The target was a putative pre-16S rRNA nuclease from Myxococcota, possibly a single domain of the protein. The site spanned a loop and short strand near its N-terminus, together with a later loop and neighbouring helical surface. All structures and binding effects here were computed, and none was measured.

Target sequence: MVRVAALDLGEARVGVALADELSMYAHPRGFIPAKPRDAFLAKLKELVASEGITHWVVGLPLDMRGGEGDAARKVRLLSQQIADATGCEIELWDERLSTVQAKRHLDASDMKKRNKRAHIDEASAVVILQAFLDRPARVPSRR

The starting minibinder had 64 residues: NKLSEEEKREELKYPRKAMQAQFKAFRKMFKEIEKDSEDYKELQEILDILKETYARKFREILSQ

The two are predicted to dock like this:
């Protein structure tokens, strides 16, 4: 049975959203301290056990031109640690596909405000997850 | 269009419950944020996006 959750990975806090059991609607599911790392991973394992999570959707912070900088690399590395610790599949989701995330990137010069945004990170995880759940059906790629 | 008005009302029940649960959770978030802050405004913008998502979903059901 598929149960999808999303993570908006922040430096201090990670926002969490959870899809309903029909994989149709995203709901806020709180936030988790990002550090220390082993405690963070342990809390994700607890969430997997309690909610039956099988898939993580993780926001990927690309720059405005679609390139991957240090933030995107860190997200990819942490996502692999999350997959290894939880046994779940990982889906990386381009954060530029959300109007809210695009606005946050344009206001990047005010980093102090971003660090005080624990509830914004949780709400952003809902937007990420809802966009993922609403994505058009993919055409299988051929090799 | 093959759905009656009664069938449309039945199909709307689950999406409405899901929306109400989501908005209740957002209301809890708003209580912890200073009302005239930048965070309050940004949280409202996020909620507005989700409201539009639900409005589209409701229109799709009603158009069946």
């Amino acid at each position: 049975m598929v149960r999808v959750a999303a993570l908006d990975l922040g430096e201090a806090r990670v926002g969490v959203a959870l899809a309903d059991e029909l994989s149709m609607y995203a709901h806020p599911r709180g936030f988790i301290p990002a550090k220390p790392r082993d405690a963070f991973l342990a809390k994700l394992k607890e969430l997997v056990a309690s909610e039956g999570i099988t898939h993580w959707v993780v926001g990927l912070p690309l720059d405005m031109r679609g390139g991957e900088g240090d933030a995107a690399r860190k997200v990819r590395l942490l996502s692999q640690q999350i997959a290894d610790a939880t046994g779940c599949e990982i889906e990386l989701w381009d954060e530029r596909l959300s109007t809210v995330q695009a606005k946050r990137h344009l206001d990047a010069s005010d980093m102090k405000k971003r660090n005080k945004r624990a509830h914004i990170d949780e709400a952003s995880a809902v937007v990420i997850l809802q966009a993922f759940l609403d994505r058009p059906a993919r055409v299988p790629s051929r090799r | 269009n093959k759905l009656s008005e009664e069938e449309k009302r039945e199909e709307l029940k689950y999406p409405r419950k899901a929306m109400q649960a989501q908005f209740k959770a957002f209301r809890k978030m708003f209580k912890e944020i200073e009302k005239d802050s930048e965070d309050y405004k940004e949280l409202q913008e996020i909620l507005d996006i989700l409201k539009e998502t639900y409005a589209r979903k409701f229109r799709e059901i009603l158009s069946q």

Its first helix ran from target D20 and Y25 past P28 to H119. Its second lay against target V100, I120, A123, V126 and V127, with salt bridges to K103, R117 and D134. Each round was built on and compared with the best design so far, the reference.

The first round combined D39K, L43Y and I46S, and predicted affinity fell sharply. No reliable pose emerged, so only the old contacts offered clues. Binder D39 had paired with target R117, L43 had rested on I120, and I46 on V100 and A123. Reversing a charge while disturbing hydrophobic packing was plausibly too much, though the effects could not be separated.

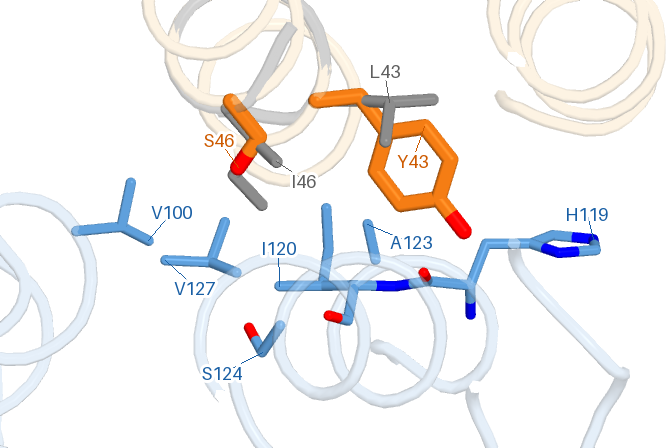
I46S and L43Y laid onto the earlier pose near target V100, I120 and A123, with old side chains gray, new ones orange and target residues blue. The close-ups each come from a single predicted structure, whose polar contacts are dashed; a bond that most other predictions lack is treated as absent in the text.

P15L with I33F was scored as affinity-enhancing in the model. Binder L15 lay against target Y25, as the proline had, while F33, in the loop between the helices, reached I120 as well as H119. Binder I49 picked up target T99 and V127, although the E32 hydrogen bond to target H119 and the E45 salt bridge to K103 disappeared. Broader aromatic packing may have helped, as may removing a proline from a helix. Both changes entered the reference.

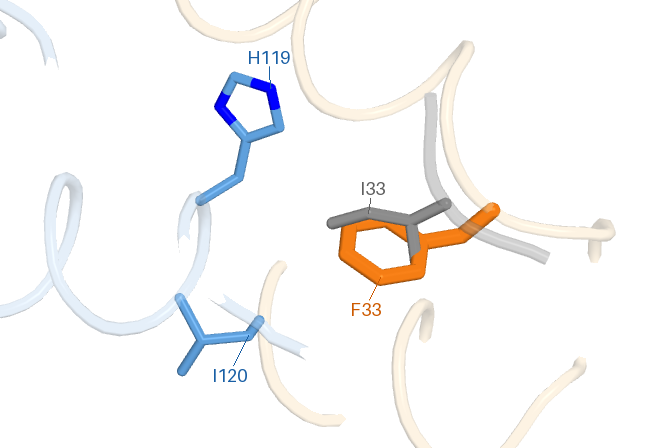
I33F beside target H119 and I120.

With A18K, Q22D and I49V, modelled engagement was far below the reference. Binder K18 spread across target D20, Y25 and H27, and V49 traded T99 for V100 while keeping V127. The shorter D22 bonded to target H27, giving up the glutamine's hydrogen bond to the A26 backbone. That bond may have held the helix in register, but any of the changes could have contributed.

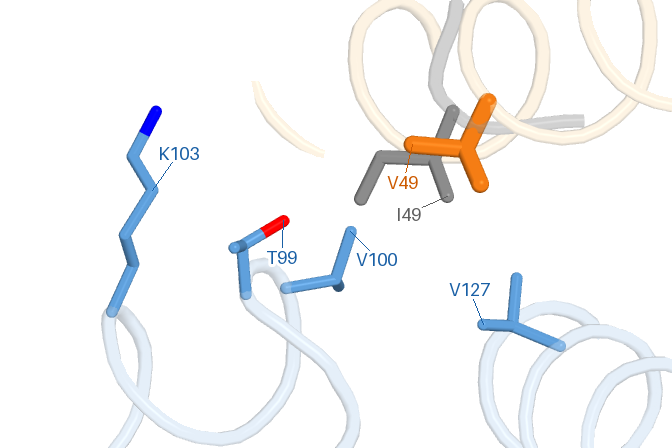
I49V among target T99, V100 and V127.

The A21Q, M29H and E32S variant's predicted affinity dropped steeply. Binder Q21 settled against target H27, while S32 lost steady contact with H119. H29 made hydrogen bonds to target H119 and E122 but no longer covered P28. Polar bonds must pay for the water they displace, and these perhaps substituted poorly for a flexible, greasy methionine.

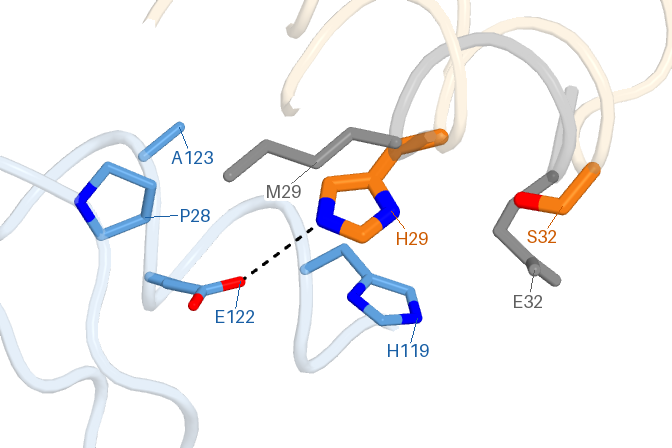
M29H and E32S near target P28, H119 and E122.

A18N, made alone, was predicted to enhance affinity. The alanine in helix 1 had contacted only target Y25. Asparagine kept that contact and added packing and a hydrogen bond to H27, though binder I49 slipped off target V127. A small neutral amide seemed well matched to this partly polar patch, and N18 was carried forward.

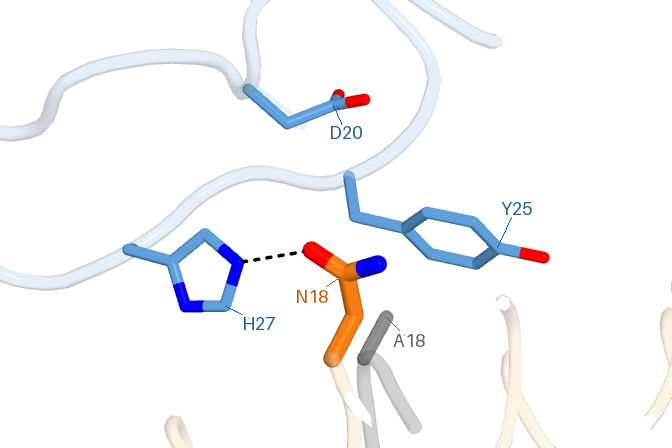
A18N with target D20, Y25 and H27.

Next came L15F, E42P and L50F, which reduced computed engagement. Binder F15 stayed on target Y25 and F50 added Q130. P42 kept I120 and met A102, K103 and L106, but both binder salt bridges to target R117, from positions 39 and 42, were gone. Binder F26 also left target P28, and F33 left H119. Proline may have distorted helix 2, shifting the interface.

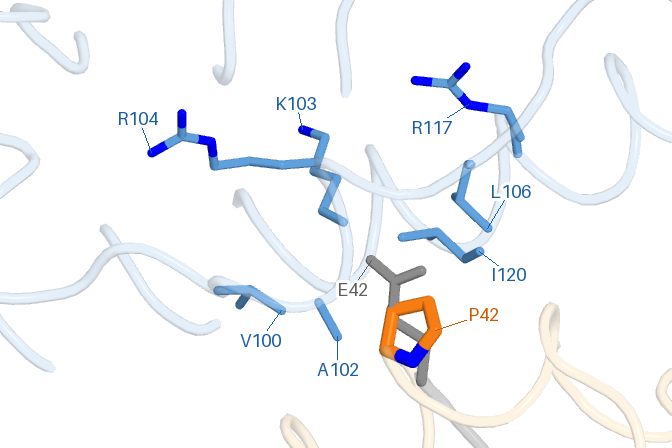
E42P near target A102, K103, L106, R117 and I120.

For A21Y, A25I and R56Y, predicted affinity decreased greatly, and the complex could not be modelled with confidence. Binder A21 had grazed target H27, A25 had sat against P28, and R56 had paired with D134. Larger side chains might have crowded the target strand, and tyrosine could not replace the arginine's charge.

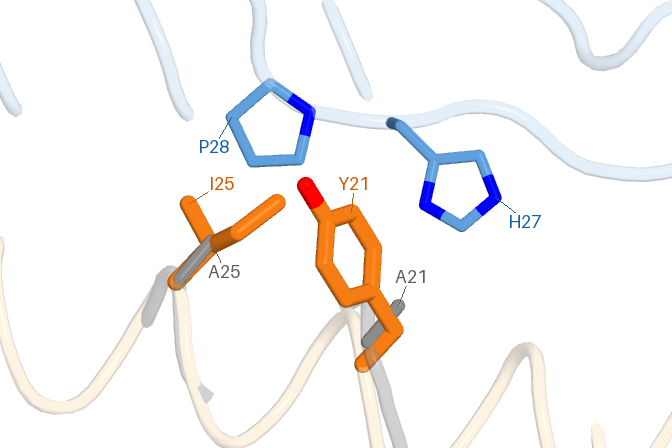
A25I and A21Y laid onto the earlier pose beside target H27 and P28.

L15V on its own came out as affinity-lowering in the prediction. Valine still contacted target Y25, so the contacts did not explain the loss. Its shorter side chain may simply have covered the ring less well.

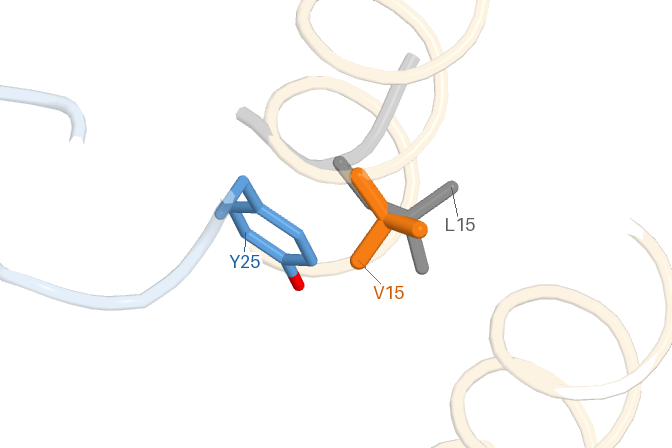
L15V against target Y25.

E32Q with D39E left modelled engagement comparable to the reference. Binder Q32 still lay on target H119, and E39 preserved the R117 salt bridge while adding some packing there. Binder L50 gained target Q130 as E42 lost I120. These conservative swaps appeared to be tolerated, but were not adopted.

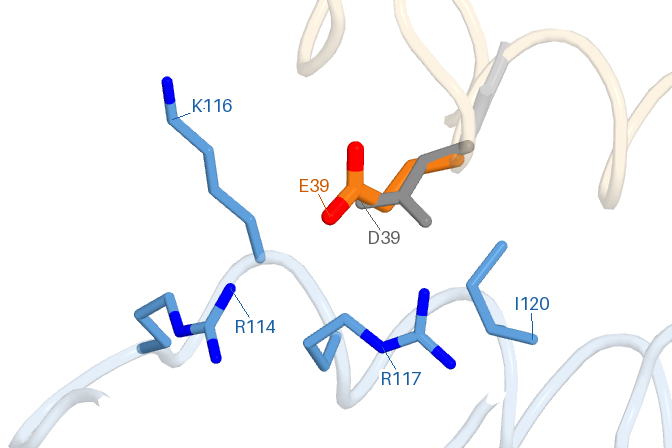
D39E near target K116, R117 and I120.

The variant carrying A21E, I46L and T53A had increased predicted affinity. In helix 2, L46 reached target V127 in addition to A123. A53 only brushed Q130 and D134, where the threonine had packed against Q130, and binder L50 now took up that contact. E21, like the alanine, hardly met target H27. Leucine's shape may have suited the hydrophobic surface, and all the new residues favor helices, but none was tested alone. Together they became the reference.

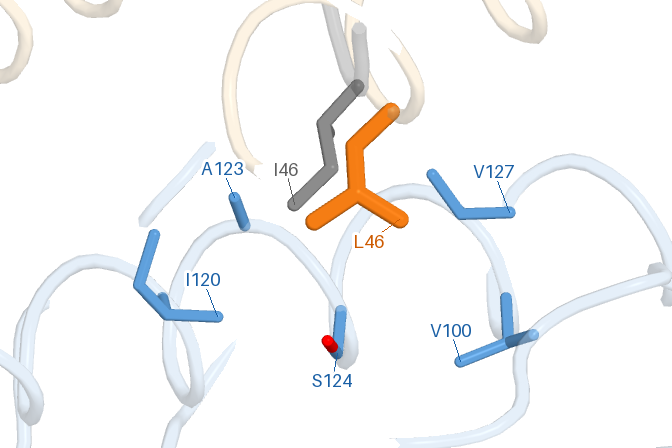
I46L among target I120, A123 and V127.

L43E with I49L was computed to be strongly affinity-lowering. Binder L49 kept the isoleucine's contact with target V127, whereas E43 made no lasting contact where leucine had packed on I120. Binder F33 also lost target H119. Suspicion fell on the charge placed at a hydrophobic contact.

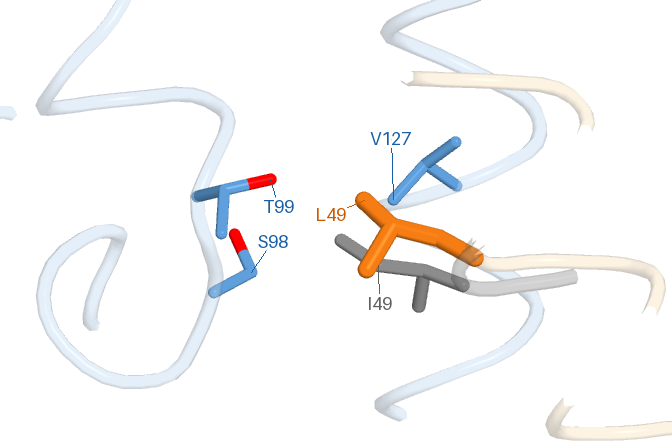
I49L near target S98, T99 and V127.

Under E11L, E32Q and E42I, predicted engagement was reduced. Binder L11 found a new contact with target M24, and Q32 stayed on H119. I42 packed against target K103, L106 and I120 but could not form the R117 salt bridge. Contacts around target Y25 were reshuffled too, with binder Y14 and K57 leaving it as M19 and Q22 arrived. The added hydrophobic contacts apparently did not offset these losses.

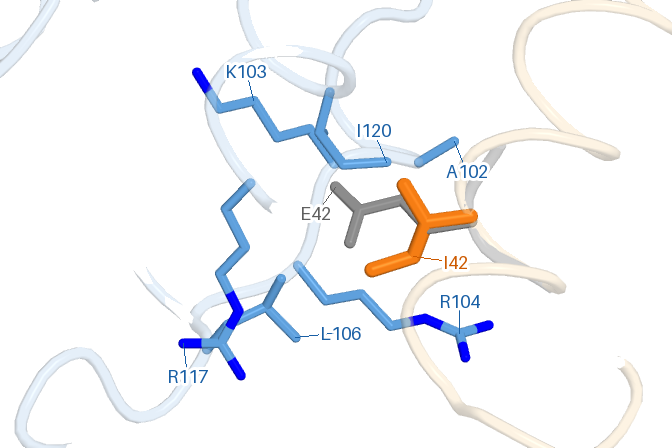
E42I near target K103, L106, R117 and I120.

With L43E alone, predicted affinity again fell sharply. The contact with target I120 vanished, and binder E32 came away from H119. This change was therefore enough for a large loss without I49L, whose own effect stayed unknown. A carboxylate is costly to bury and probably could not stand in for leucine against an aliphatic side chain.

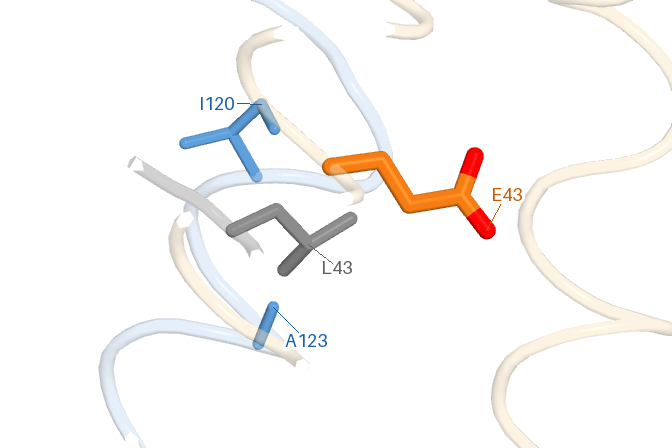
L43E beside target I120 and A123.

The combination of F33E, E42D and R56Y was modelled as affinity-lowering. Binder E33 formed a salt bridge with target R117 but surrendered the phenylalanine's packing on K116, H119 and I120. The shorter D42 left target R117 and I120 to pair with R114. Position 56 had no steady contact before or after. New ion pairs seemed a poor exchange for the packing around I120.

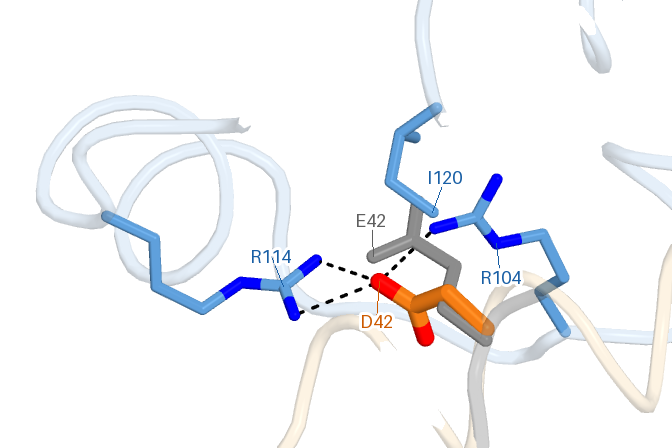
E42D with target R104, R114 and I120, the old binder laid onto the new pose.

I49R, L50W and K57Q cut computed engagement severely, leaving no trustworthy pose. Binder I49 and L50 had covered target V127, with L50 also on V126 and Q130, while K57 had lain on Y25 and paired with D134. A charge on the hydrophobic patch, an oversized ring and a missing salt bridge were all possible causes.

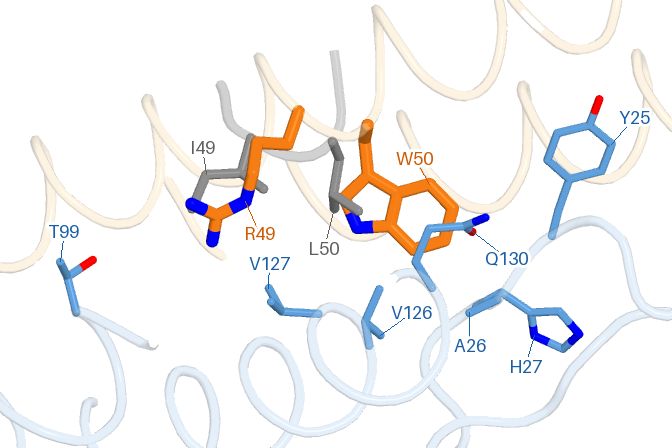
L50W and I49R near target T99, V126, V127 and Q130.

The N18E, L46F and A53T variant's affinity was predicted to decrease. Binder E18 retained the Y25 packing and H27 hydrogen bond but brought a negative charge close to target D20. F46 extended to target V100 and S124, T53 returned to Q130, and binder Y14 lost target M24. Repulsion at D20 or crowding by the phenylalanine could have outweighed the extra contacts.

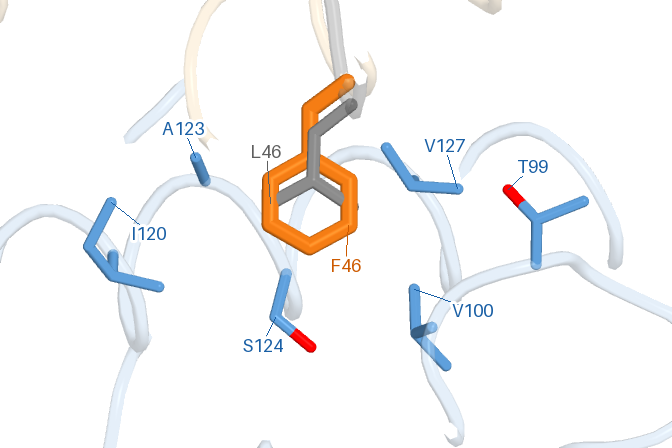
L46F among target V100, A123, S124 and V127.

N1H with K2R was predicted to preserve affinity. Neither position at the binder's N-terminus held any steady target contact, before or after. A salt bridge reappeared between binder E45 and target K103 without evident benefit, and the reference stood.

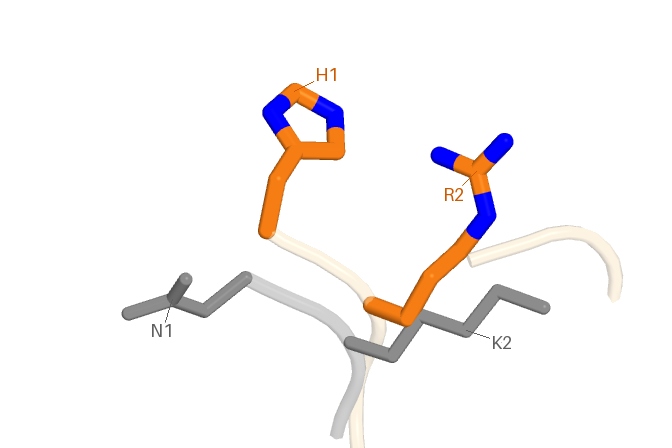
N1H and K2R, with no target residue close enough to be drawn.

D39E by itself gave modelled engagement on a par with the reference. Glutamate kept the packing and salt bridge with target R117, while binder E42 again lost I120. Either acid apparently served, presumably because the long arginine could accommodate both. D39 was retained.

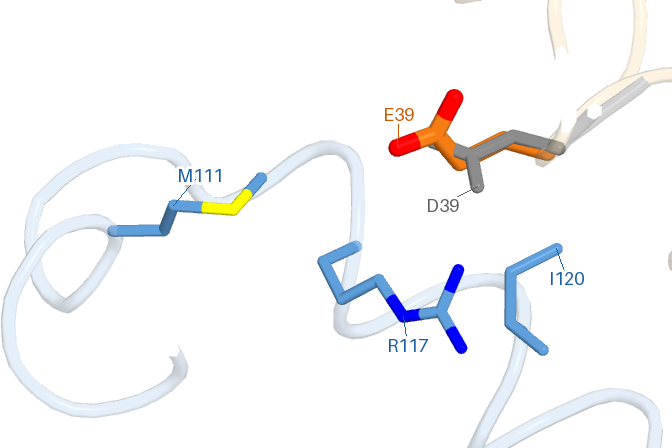
D39E with target M111, R117 and I120.

The L15T variant's predicted affinity was maintained. Threonine packed on target Y25 and added a hydrogen bond to it, while binder Y14 lost target M24. Since the similarly shaped valine had fared worse, the hydroxyl may have compensated for the shorter side chain. L15 stayed in the reference.

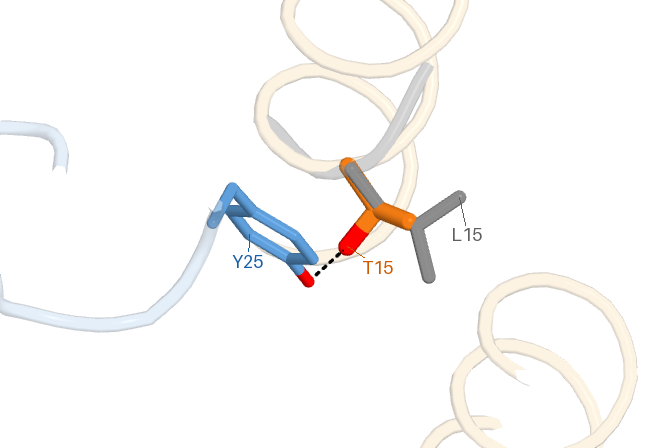
L15T against target Y25.

The best design overall carried P15L, A18N, A21E, I33F, I46L and T53A. It was predicted to bind far better than the start, with a confidently modelled interface.

Final sequence: NKLSEEEKREELKYLRKNMQEQFKAFRKMFKEFEKDSEDYKELQELLDILKEAYARKFREILSQ

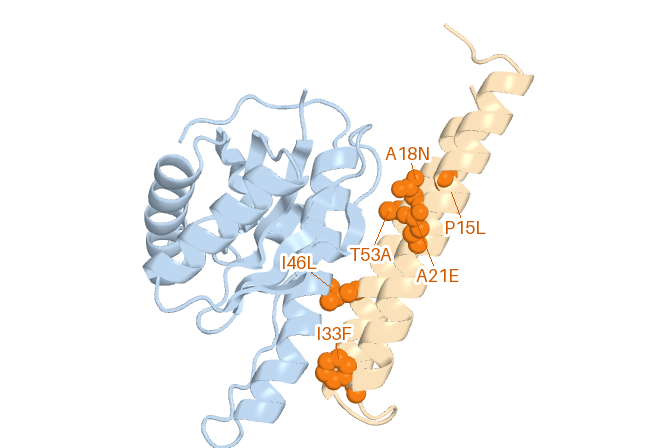
The whole final complex, with the target pale blue, the binder pale orange and side chains differing from the start as orange spheres.

For this target, the predictions favor a hydrophobic face along helix 2, with binder L43 on target I120, L46 on A123 and V127, and I49 and L50 covering the patch around V127. The clearest single-change evidence supports keeping position 43 hydrophobic. Binder F33 extends that face over target H119 and I120, and A25 and M29 cover P28, though those preferences rest on combined changes.

At the target's N-terminal loop and strand, the predictions favor a neutral amide at binder position 18 bonding to H27, and leucine or threonine at 15 against Y25. The best model also kept binder Y14 bonded to target D20, Q22 bonded to the A26 backbone, and Y54 on Y25. Around the edge, it paired binder E42 and an acid at 39 with target R117, and binder K57 with target D134.

The predictions argue most directly against glutamate at binder position 43 and valine at 15. More tentatively, they disfavor charged residues at 18, 33 or 49, lysine at 39, proline within helix 2, and extra bulk at 25, 46 or 50. Additional contacts often accompanied weaker predicted binding, so the designs to favor are those that keep the existing packing while adding well-matched polar partners.